# Substitutions in a nanobody against a DUF3224 domain-containing protein

Target, a DUF3224 domain-containing protein from Acidobacteriota: MNGTYQYNFTGKFKGTSNEIKILALGKGKIKLAFDLTYPYIDATGGLTANVGTLEGIADISGDIATYSSNEFGDCKITITFVKPGTIEATQYGGSACGFGHNVSANGTYKKVTGVKPKI

Starting nanobody (VHH), numbered sequentially along the chain: QVQLVESGGGLVQAGGSLRLSCAASGFTVSEKTMYWYRQAPGKEREWVAAISSRYGFTEYADSVKGRFTISRDNAKNTVYLQMNSLKPEDTAVYYCYVSKGRFYWGQGTQVTVSA

This is the structural model for those sequences.
Amino acid sequence: MNGTYQYNFTGKFKGTSNEIKILALGKGKIKLAFDLTYPYIDATGGLTANVGTLEGIADISGDIATYSSNEFGDCKITITFVKPGTIEATQYGGSACGFGHNVSANGTYKKVTGVKPKI
Amino acid sequence: QVQLVESGGGLVQAGGSLRLSCAASGFTVSEKTMYWYRQAPGKEREWVAAISSRYGFTEYADSVKGRFTISRDNAKNTVYLQMNSLKPEDTAVYYCYVSKGRFYWGQGTQVTVSA
Repeated sequence: MNGTYQYNFTGKFKGTSNEIKILALGKGKIKLAFDLTYPYIDATGGLTANVGTLEGIADISGDIATYSSNEFGDCKITITFVKPGTIEATQYGGSACGFGHNVSANGTYKKVTGVKPKI
Repeated sequence: QVQLVESGGGLVQAGGSLRLSCAASGFTVSEKTMYWYRQAPGKEREWVAAISSRYGFTEYADSVKGRFTISRDNAKNTVYLQMNSLKPEDTAVYYCYVSKGRFYWGQGTQVTVSA
């Protein structure tokens, strides 16, 4: 489960990604780092993005890790380990996770490295 | 341990400029997305600007777009907020913020914009 997982954008946003780093801590705990974007083309024709980052400890039971926070409102994100090298992230609470406009953790992420991440 | 220390606040007339600094220790600013927030008297803390770790994207609240610029100096491990064309409604305590295992806020620096 340790590693860096990415959701890669396509088309004109190729080269940008959403990223989740996972570090197992033992005792039913994992450390998570989200580095998320909502890429778009601005009024000048340039590539930019709204952004969202979040780091913290989640509780893991079986194949599901749950992160929760109330720093910006009621924020809940689940990470499901659906198969080796693949996770599914589901965000609840909309903008309550402190992310920029349209930024979401939602999606299927593929492991790009198993190296223990620096979080 | 992570520490954020803001400076550069002060009193300025409307139309003036200030540059805020956020000196960071305990982590490398280029490795984290860094944020500025502000809190006016009697109001909730509101987001102002962000600078992305991986891509260098900058993002601004609509109320400050075109007037404020976030940047960083990796050699000094410092994030800046250049504030131009200041308005009385920009009066607030400005906070630097990072998420690194938990939520870290600086102590804040007061910006007061007089008419």

All structures and effects reported here were computed, not measured.

## 1. Arg54Asp and Tyr55Lys

Arg54Asp with Tyr55Lys, in CDR2, greatly weakened predicted binding. In the starting design, Arg54 formed salt bridges with target Glu19 and Asp35 and hydrogen-bonded to Ser17, while Tyr55 lay against target Thr16 and Thr37. The candidate could not be placed reliably on the target. Aspartate may have been repelled by the acidic patch, although the substitutions were not separated. The starting design remained the template, the best design so far on which each candidate was built.

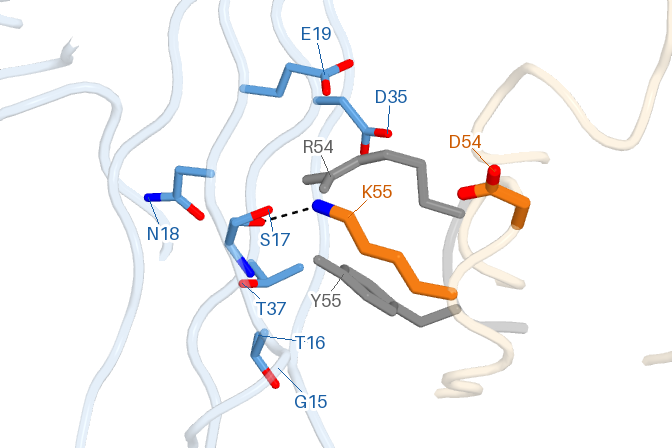
Arg54Asp and Tyr55Lys near target Thr16, Ser17, Glu19, Asp35 and Thr37, with old side chains gray, new ones orange and target residues blue. Each close-up shows one of several predicted models, with close polar atoms joined by dashes; the description keeps to bonds found in a majority of the models.

## 2. Ala50Met

Taken alone, the Ala50Met variant was predicted to bind less tightly than the template. In CDR2, alanine had only grazed target Val51, whereas methionine packed against it. Binder Glu59 gained a hydrogen bond to target Tyr40 but lost its bond to the Val51 backbone, and binder Ser53 lost its bond to target Asp35. The extra bulk may have displaced these neighbors, and the substitution was dropped.

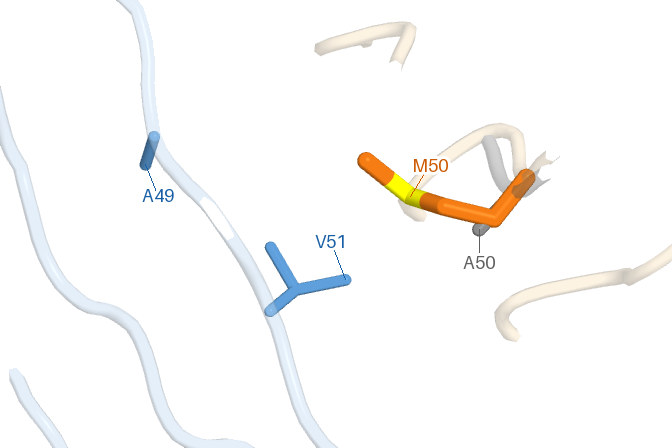
Ala50Met beside target Ala49 and Val51.

## 3. Glu59Gly

For Glu59Gly, the computed result was improved binding. This CDR2 glutamate had rested on target Asn50 and hydrogen-bonded to the Val51 backbone. Glycine made no persistent contact, and the bond from binder Ser53 to target Asp35 also disappeared. These losses did not explain the gain, though removing a partly buried charge may have helped. The candidate became the template.

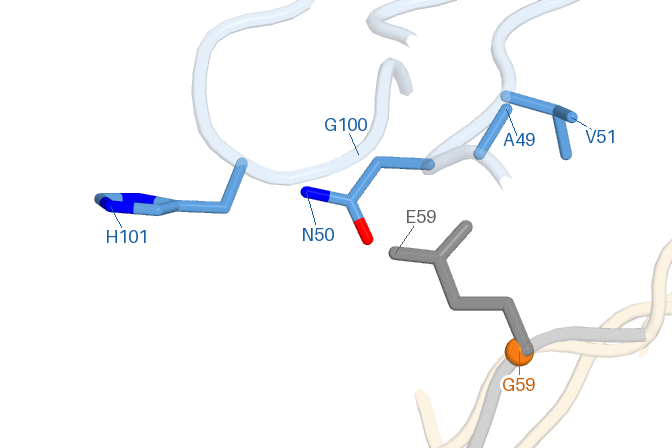
Glu59Gly near target Ala49, Asn50, Val51 and His101.

## 4. Ser52Arg and Phe57Tyr

After Ser52Arg and Phe57Tyr, both in CDR2, the binder was expected to bind much more loosely. Ser52 had been in marginal contact with target Val51, and Phe57 had packed against target Leu47, Thr48 and Ala49. No dependable complex emerged. A long, charged arginine or an added ring hydroxyl could each have been hard to accommodate, and neither was retained.

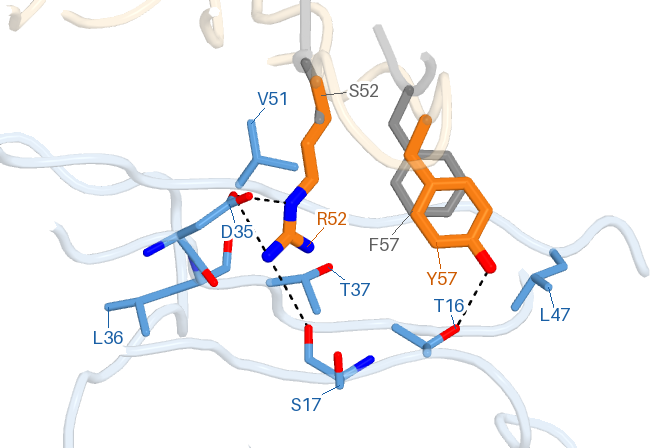
Ser52Arg and Phe57Tyr near target Thr16, Asp35, Thr37, Leu47 and Val51.

## 5. Ser52Thr and Tyr97Trp

Against the template, Ser52Thr with Tyr97Trp was predicted to give a far poorer binder. Ser52 lay at the edge of target Val51, and Tyr97 in CDR3 packed on Phe72 in a target loop. The candidate's position on the target was uncertain. Both substitutions added bulk, so crowding at either site was possible, and both were discarded.

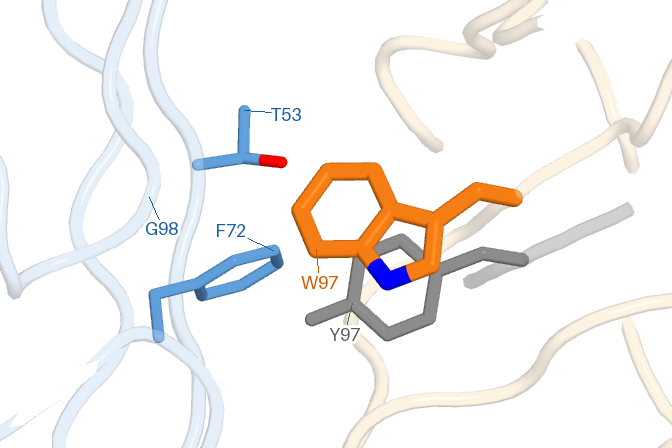
Tyr97Trp beside target Thr53, Phe72 and Gly98.

## 6. Ser99Gln

Ser99Gln, in CDR3, strengthened predicted binding. Serine had hydrogen-bonded to the backbone of target Glu55, and glutamine kept that interaction while also packing along Leu54 and Glu55. Elsewhere, binder Trp47 met target His101, binder Ser52 settled against target Val51, and the backbone of binder Tyr60 bonded to target Asn50, although binder Phe103 lost contact with target Ser69. The longer neutral side chain probably filled space along the strand without sacrificing polar contact. This candidate became the template.

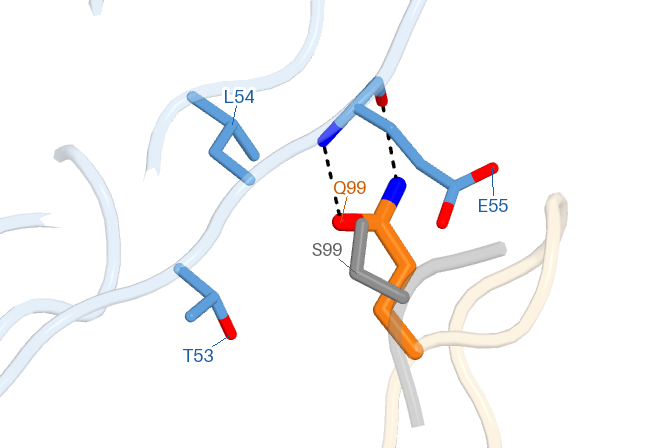
Ser99Gln alongside target Thr53, Leu54 and Glu55.

## 7. Tyr97Phe and Gln99Glu

The variant combining Tyr97Phe and Gln99Glu was predicted to bind far less tightly than the template. The contacts at stake in CDR3 were Tyr97 on target Phe72 and Gln99 on target Leu54 and Glu55, and no credible arrangement was obtained for their replacements. Glutamate lacks glutamine's amide donor and would bring negative charge near target Glu55, a plausible cause, but loss of the tyrosine hydroxyl could also have contributed. The template was kept.

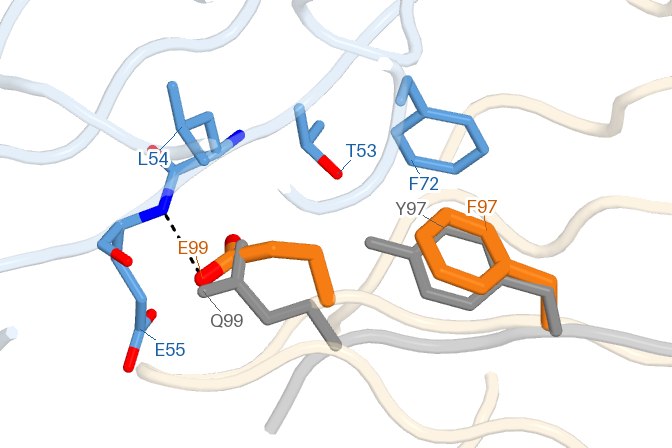
Tyr97Phe and Gln99Glu near target Thr53, Leu54, Glu55 and Phe72.

## 8. Tyr55His and Gly59Glu

For Tyr55His with Gly59Glu, the prediction was a sharp deterioration in binding. In CDR2, Tyr55 had packed on target Thr16 and Thr37 and hydrogen-bonded to Gly15 and Ser17, while Gly59 shared a backbone hydrogen bond with target Ala49. The candidate had no well-defined binding mode and was dropped. Restoring glutamate reversed an earlier favorable substitution, but its share of the loss could not be separated from that of histidine.

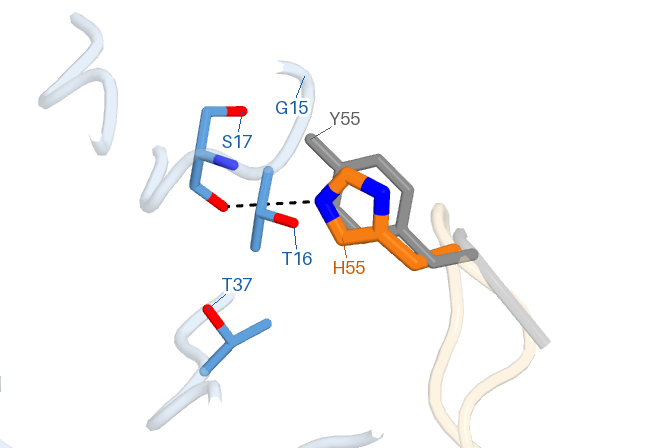
Tyr55His near target Gly15, Thr16, Ser17 and Thr37.

## 9. Arg54Asn

After Arg54Asn, the binder was expected to hold the target much more loosely. Arginine had reached target Ser17, Glu19 and Asp35, forming a salt bridge with the last, whereas asparagine only brushed Asp35. Neighboring binder Tyr55 also lost contact with target Thr16 and Ser17. A short, neutral side chain apparently could not anchor CDR2 at this acidic site, and arginine was retained.

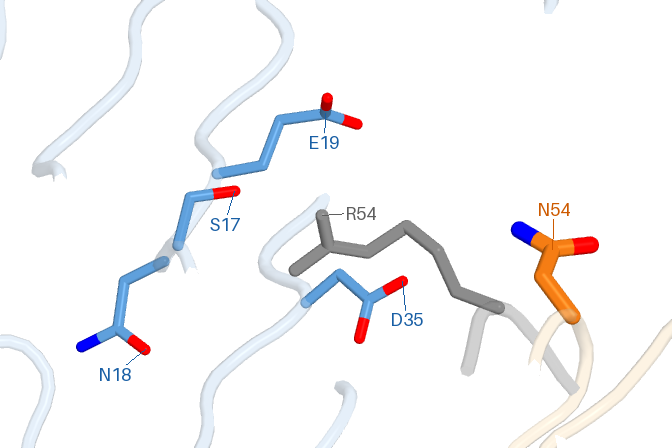
Arg54Asn beside target Ser17, Asn18, Glu19 and Asp35.

## 10. Tyr35His

Relative to the template, Tyr35His was predicted to leave a much poorer binder. Tyr35, in CDR1, had hydrogen-bonded to the backbone and side chain of target Thr53. With histidine, the complex could not be modelled with confidence. Histidine can form hydrogen bonds, but it may have been too short to reach the strand. The substitution was not adopted.

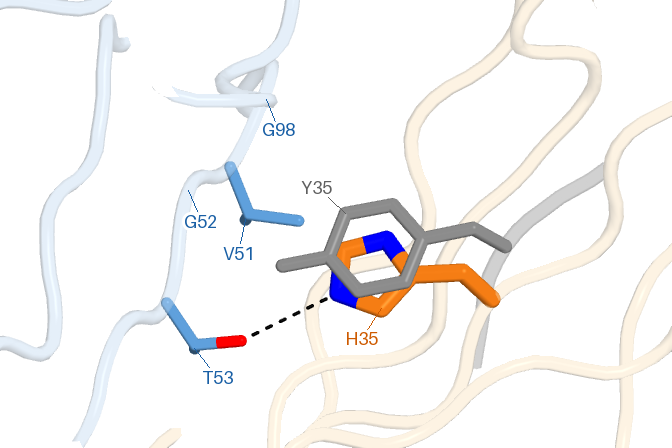
Tyr35His near target Val51, Gly52, Thr53 and Gly98.

## 11. Phe103Tyr

Phe103Tyr, in CDR3, left predicted binding essentially unchanged. The ring stayed against target Glu71 and Phe72, and the residue traded packing on Leu54 for hydrogen bonds to Tyr67 and Ser69. Binder Thr33 also took over from Tyr35 in bonding to the side chain of target Thr53. Gains and losses appeared to balance, and the template kept phenylalanine.

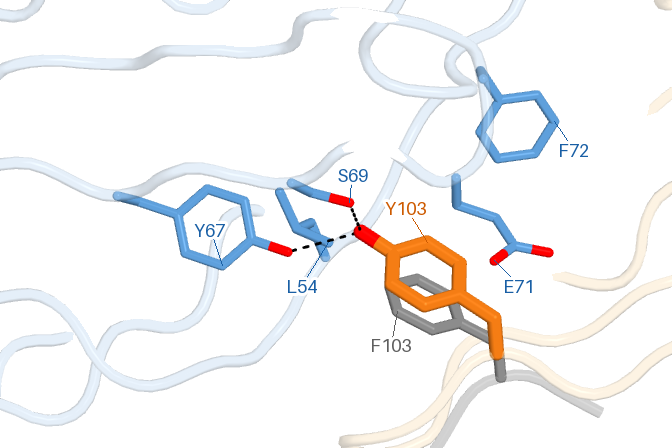
Phe103Tyr among target Leu54, Tyr67, Ser69, Glu71 and Phe72.

## 12. Tyr35Asp

On its own, the Tyr35Asp variant was predicted to bind far less tightly than the template. Replacing the tyrosine that bonded to target Thr53 again gave no trustworthy complex. Aspartate, like histidine, is much shorter than tyrosine, suggesting that reach and ring size mattered more than polarity alone. Tyr35 stayed in place.

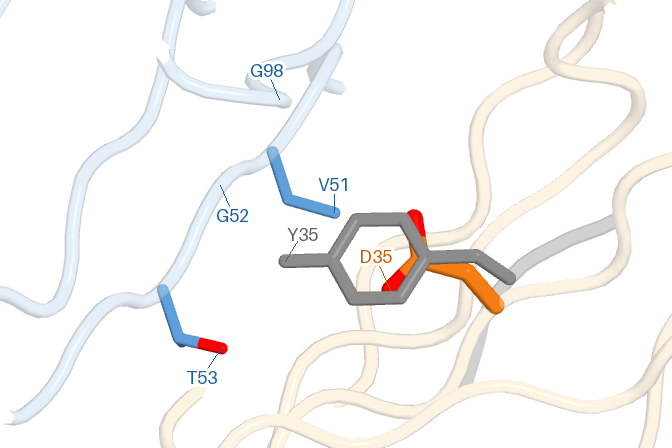
Tyr35Asp near target Val51, Gly52, Thr53 and Gly98.

## 13. Tyr55Val and Thr58Val

For Tyr55Val with Thr58Val, both in CDR2, computed binding improved. Val55 gave up the tyrosine's contacts with target Gly15, Thr16, Ser17 and Thr37. Val58 preserved the backbone hydrogen bond to target Thr48, and binder Gly56 gained a similar bond. Binder Tyr35 lost its bond to the target Thr53 side chain, while binder Arg54 lost contact with the target Ser17 side chain and Glu19.

CDR2 may have settled more closely along the target strand, but the contacts did not clearly explain the gain, and neither substitution could be credited alone. Both entered the template, indicating that the Tyr55 ring was dispensable in this combination.

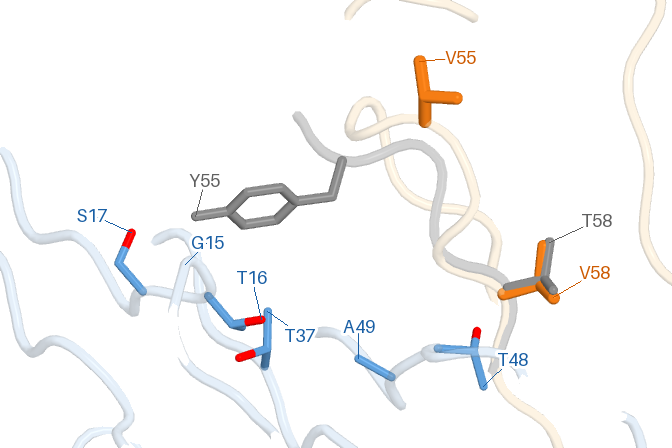
Tyr55Val and Thr58Val near target Thr16, Ser17, Thr37, Thr48 and Ala49.

## 14. Phe57Ile

After Phe57Ile, predicted binding was much looser. In the template, this CDR2 phenylalanine spanned target Thr16, Thr37, Leu47, Thr48, Ala49 and Val51, whereas isoleucine reached only Thr48 and Ala49. Binder Gly56 lost its backbone bond to target Thr48, although binder Tyr35 regained its bond to the target Thr53 side chain. A smaller, branched side chain seemed unable to cover this broad surface, and phenylalanine was kept.

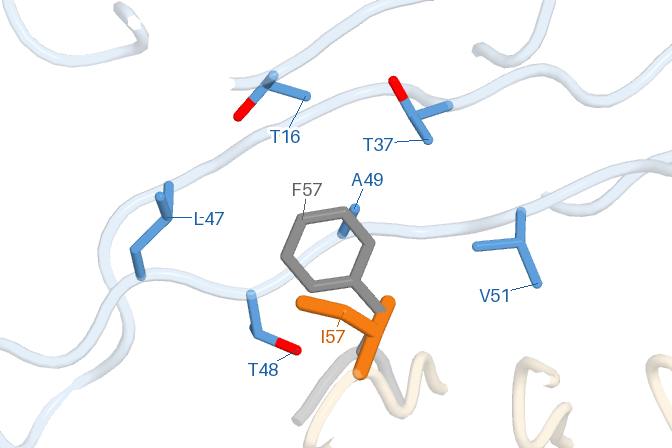
Phe57Ile among target Thr16, Thr37, Leu47, Thr48, Ala49 and Val51.

## 15. Arg54Phe

Compared with the template, Arg54Phe was predicted to yield a far poorer binder. Phenylalanine lay against target Asp35 but could not reproduce arginine's salt bridge or its hydrogen bonds to the Ser17 and Asp35 backbones. Binder Gly56 also lost its bond to target Thr48, and binder Phe57 its packing on target Thr37 and Val51. Bulk without charge or donors seemed insufficient to hold the loop, and the substitution was dropped.

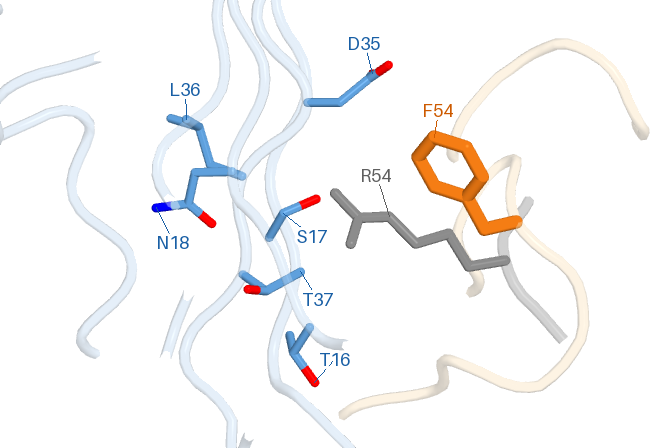
Arg54Phe near target Ser17, Asn18, Asp35 and Thr37.

## 16. Arg54His

Arg54His greatly weakened predicted binding, and no reliable placement was found. Histidine is shorter than arginine and mostly uncharged at neutral pH, so it probably could not pair with target Asp35 while reaching the Ser17 backbone. As with the other replacements at this position, the template was retained.

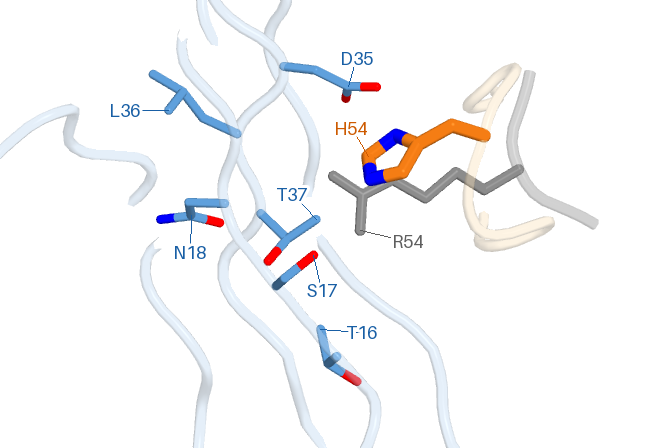
Arg54His laid onto the template's pose, near target Ser17, Asn18, Asp35 and Thr37.

## Final design and target preferences

The best design was candidate 13, carrying Tyr55Val, Thr58Val, Glu59Gly and Ser99Gln. It had a confidently modelled interface and was predicted to bind far better than the starting nanobody.

Final sequence: QVQLVESGGGLVQAGGSLRLSCAASGFTVSEKTMYWYRQAPGKEREWVAAISSRVGFVGYADSVKGRFTISRDNAKNTVYLQMNSLKPEDTAVYYCYVQKGRFYWGQGTQVTVSA

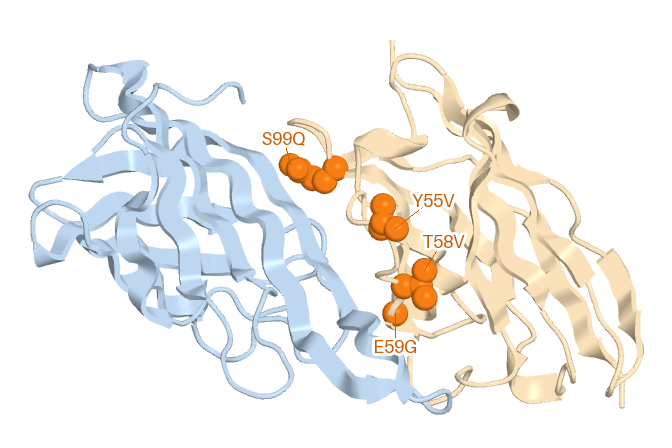
The whole final complex, with the target pale blue, the binder pale orange and side chains that differ from the start as orange spheres.

The predictions favored a long, positive hydrogen-bond donor at binder position 54, facing target Asp35 and Ser17; a broad aromatic ring at 57, covering the surface from target Thr16 to Val51; and tyrosine at 35, reaching the target Thr53 backbone. They also favored neutral glutamine at 99 along target Leu54 and Glu55, and glycine over glutamate at 59. Valines at 55 and 58 were favored as a pair.

Around target Glu71 and Phe72, the model placed the aromatic binder residues Tyr37, Tyr97, Phe103 and Trp105, with tyrosine equally acceptable at 103. Binder Lys32 and Arg45 formed salt bridges with target Glu55 and Glu71, respectively, although neither was varied.

The predictions argued against replacing Arg54, shortening Tyr35 or Phe57, and enlarging Ala50 to methionine. Larger residues at 52, changes at 97 and glutamate at 99 fared poorly only in paired substitutions, so they warranted more tentative caution.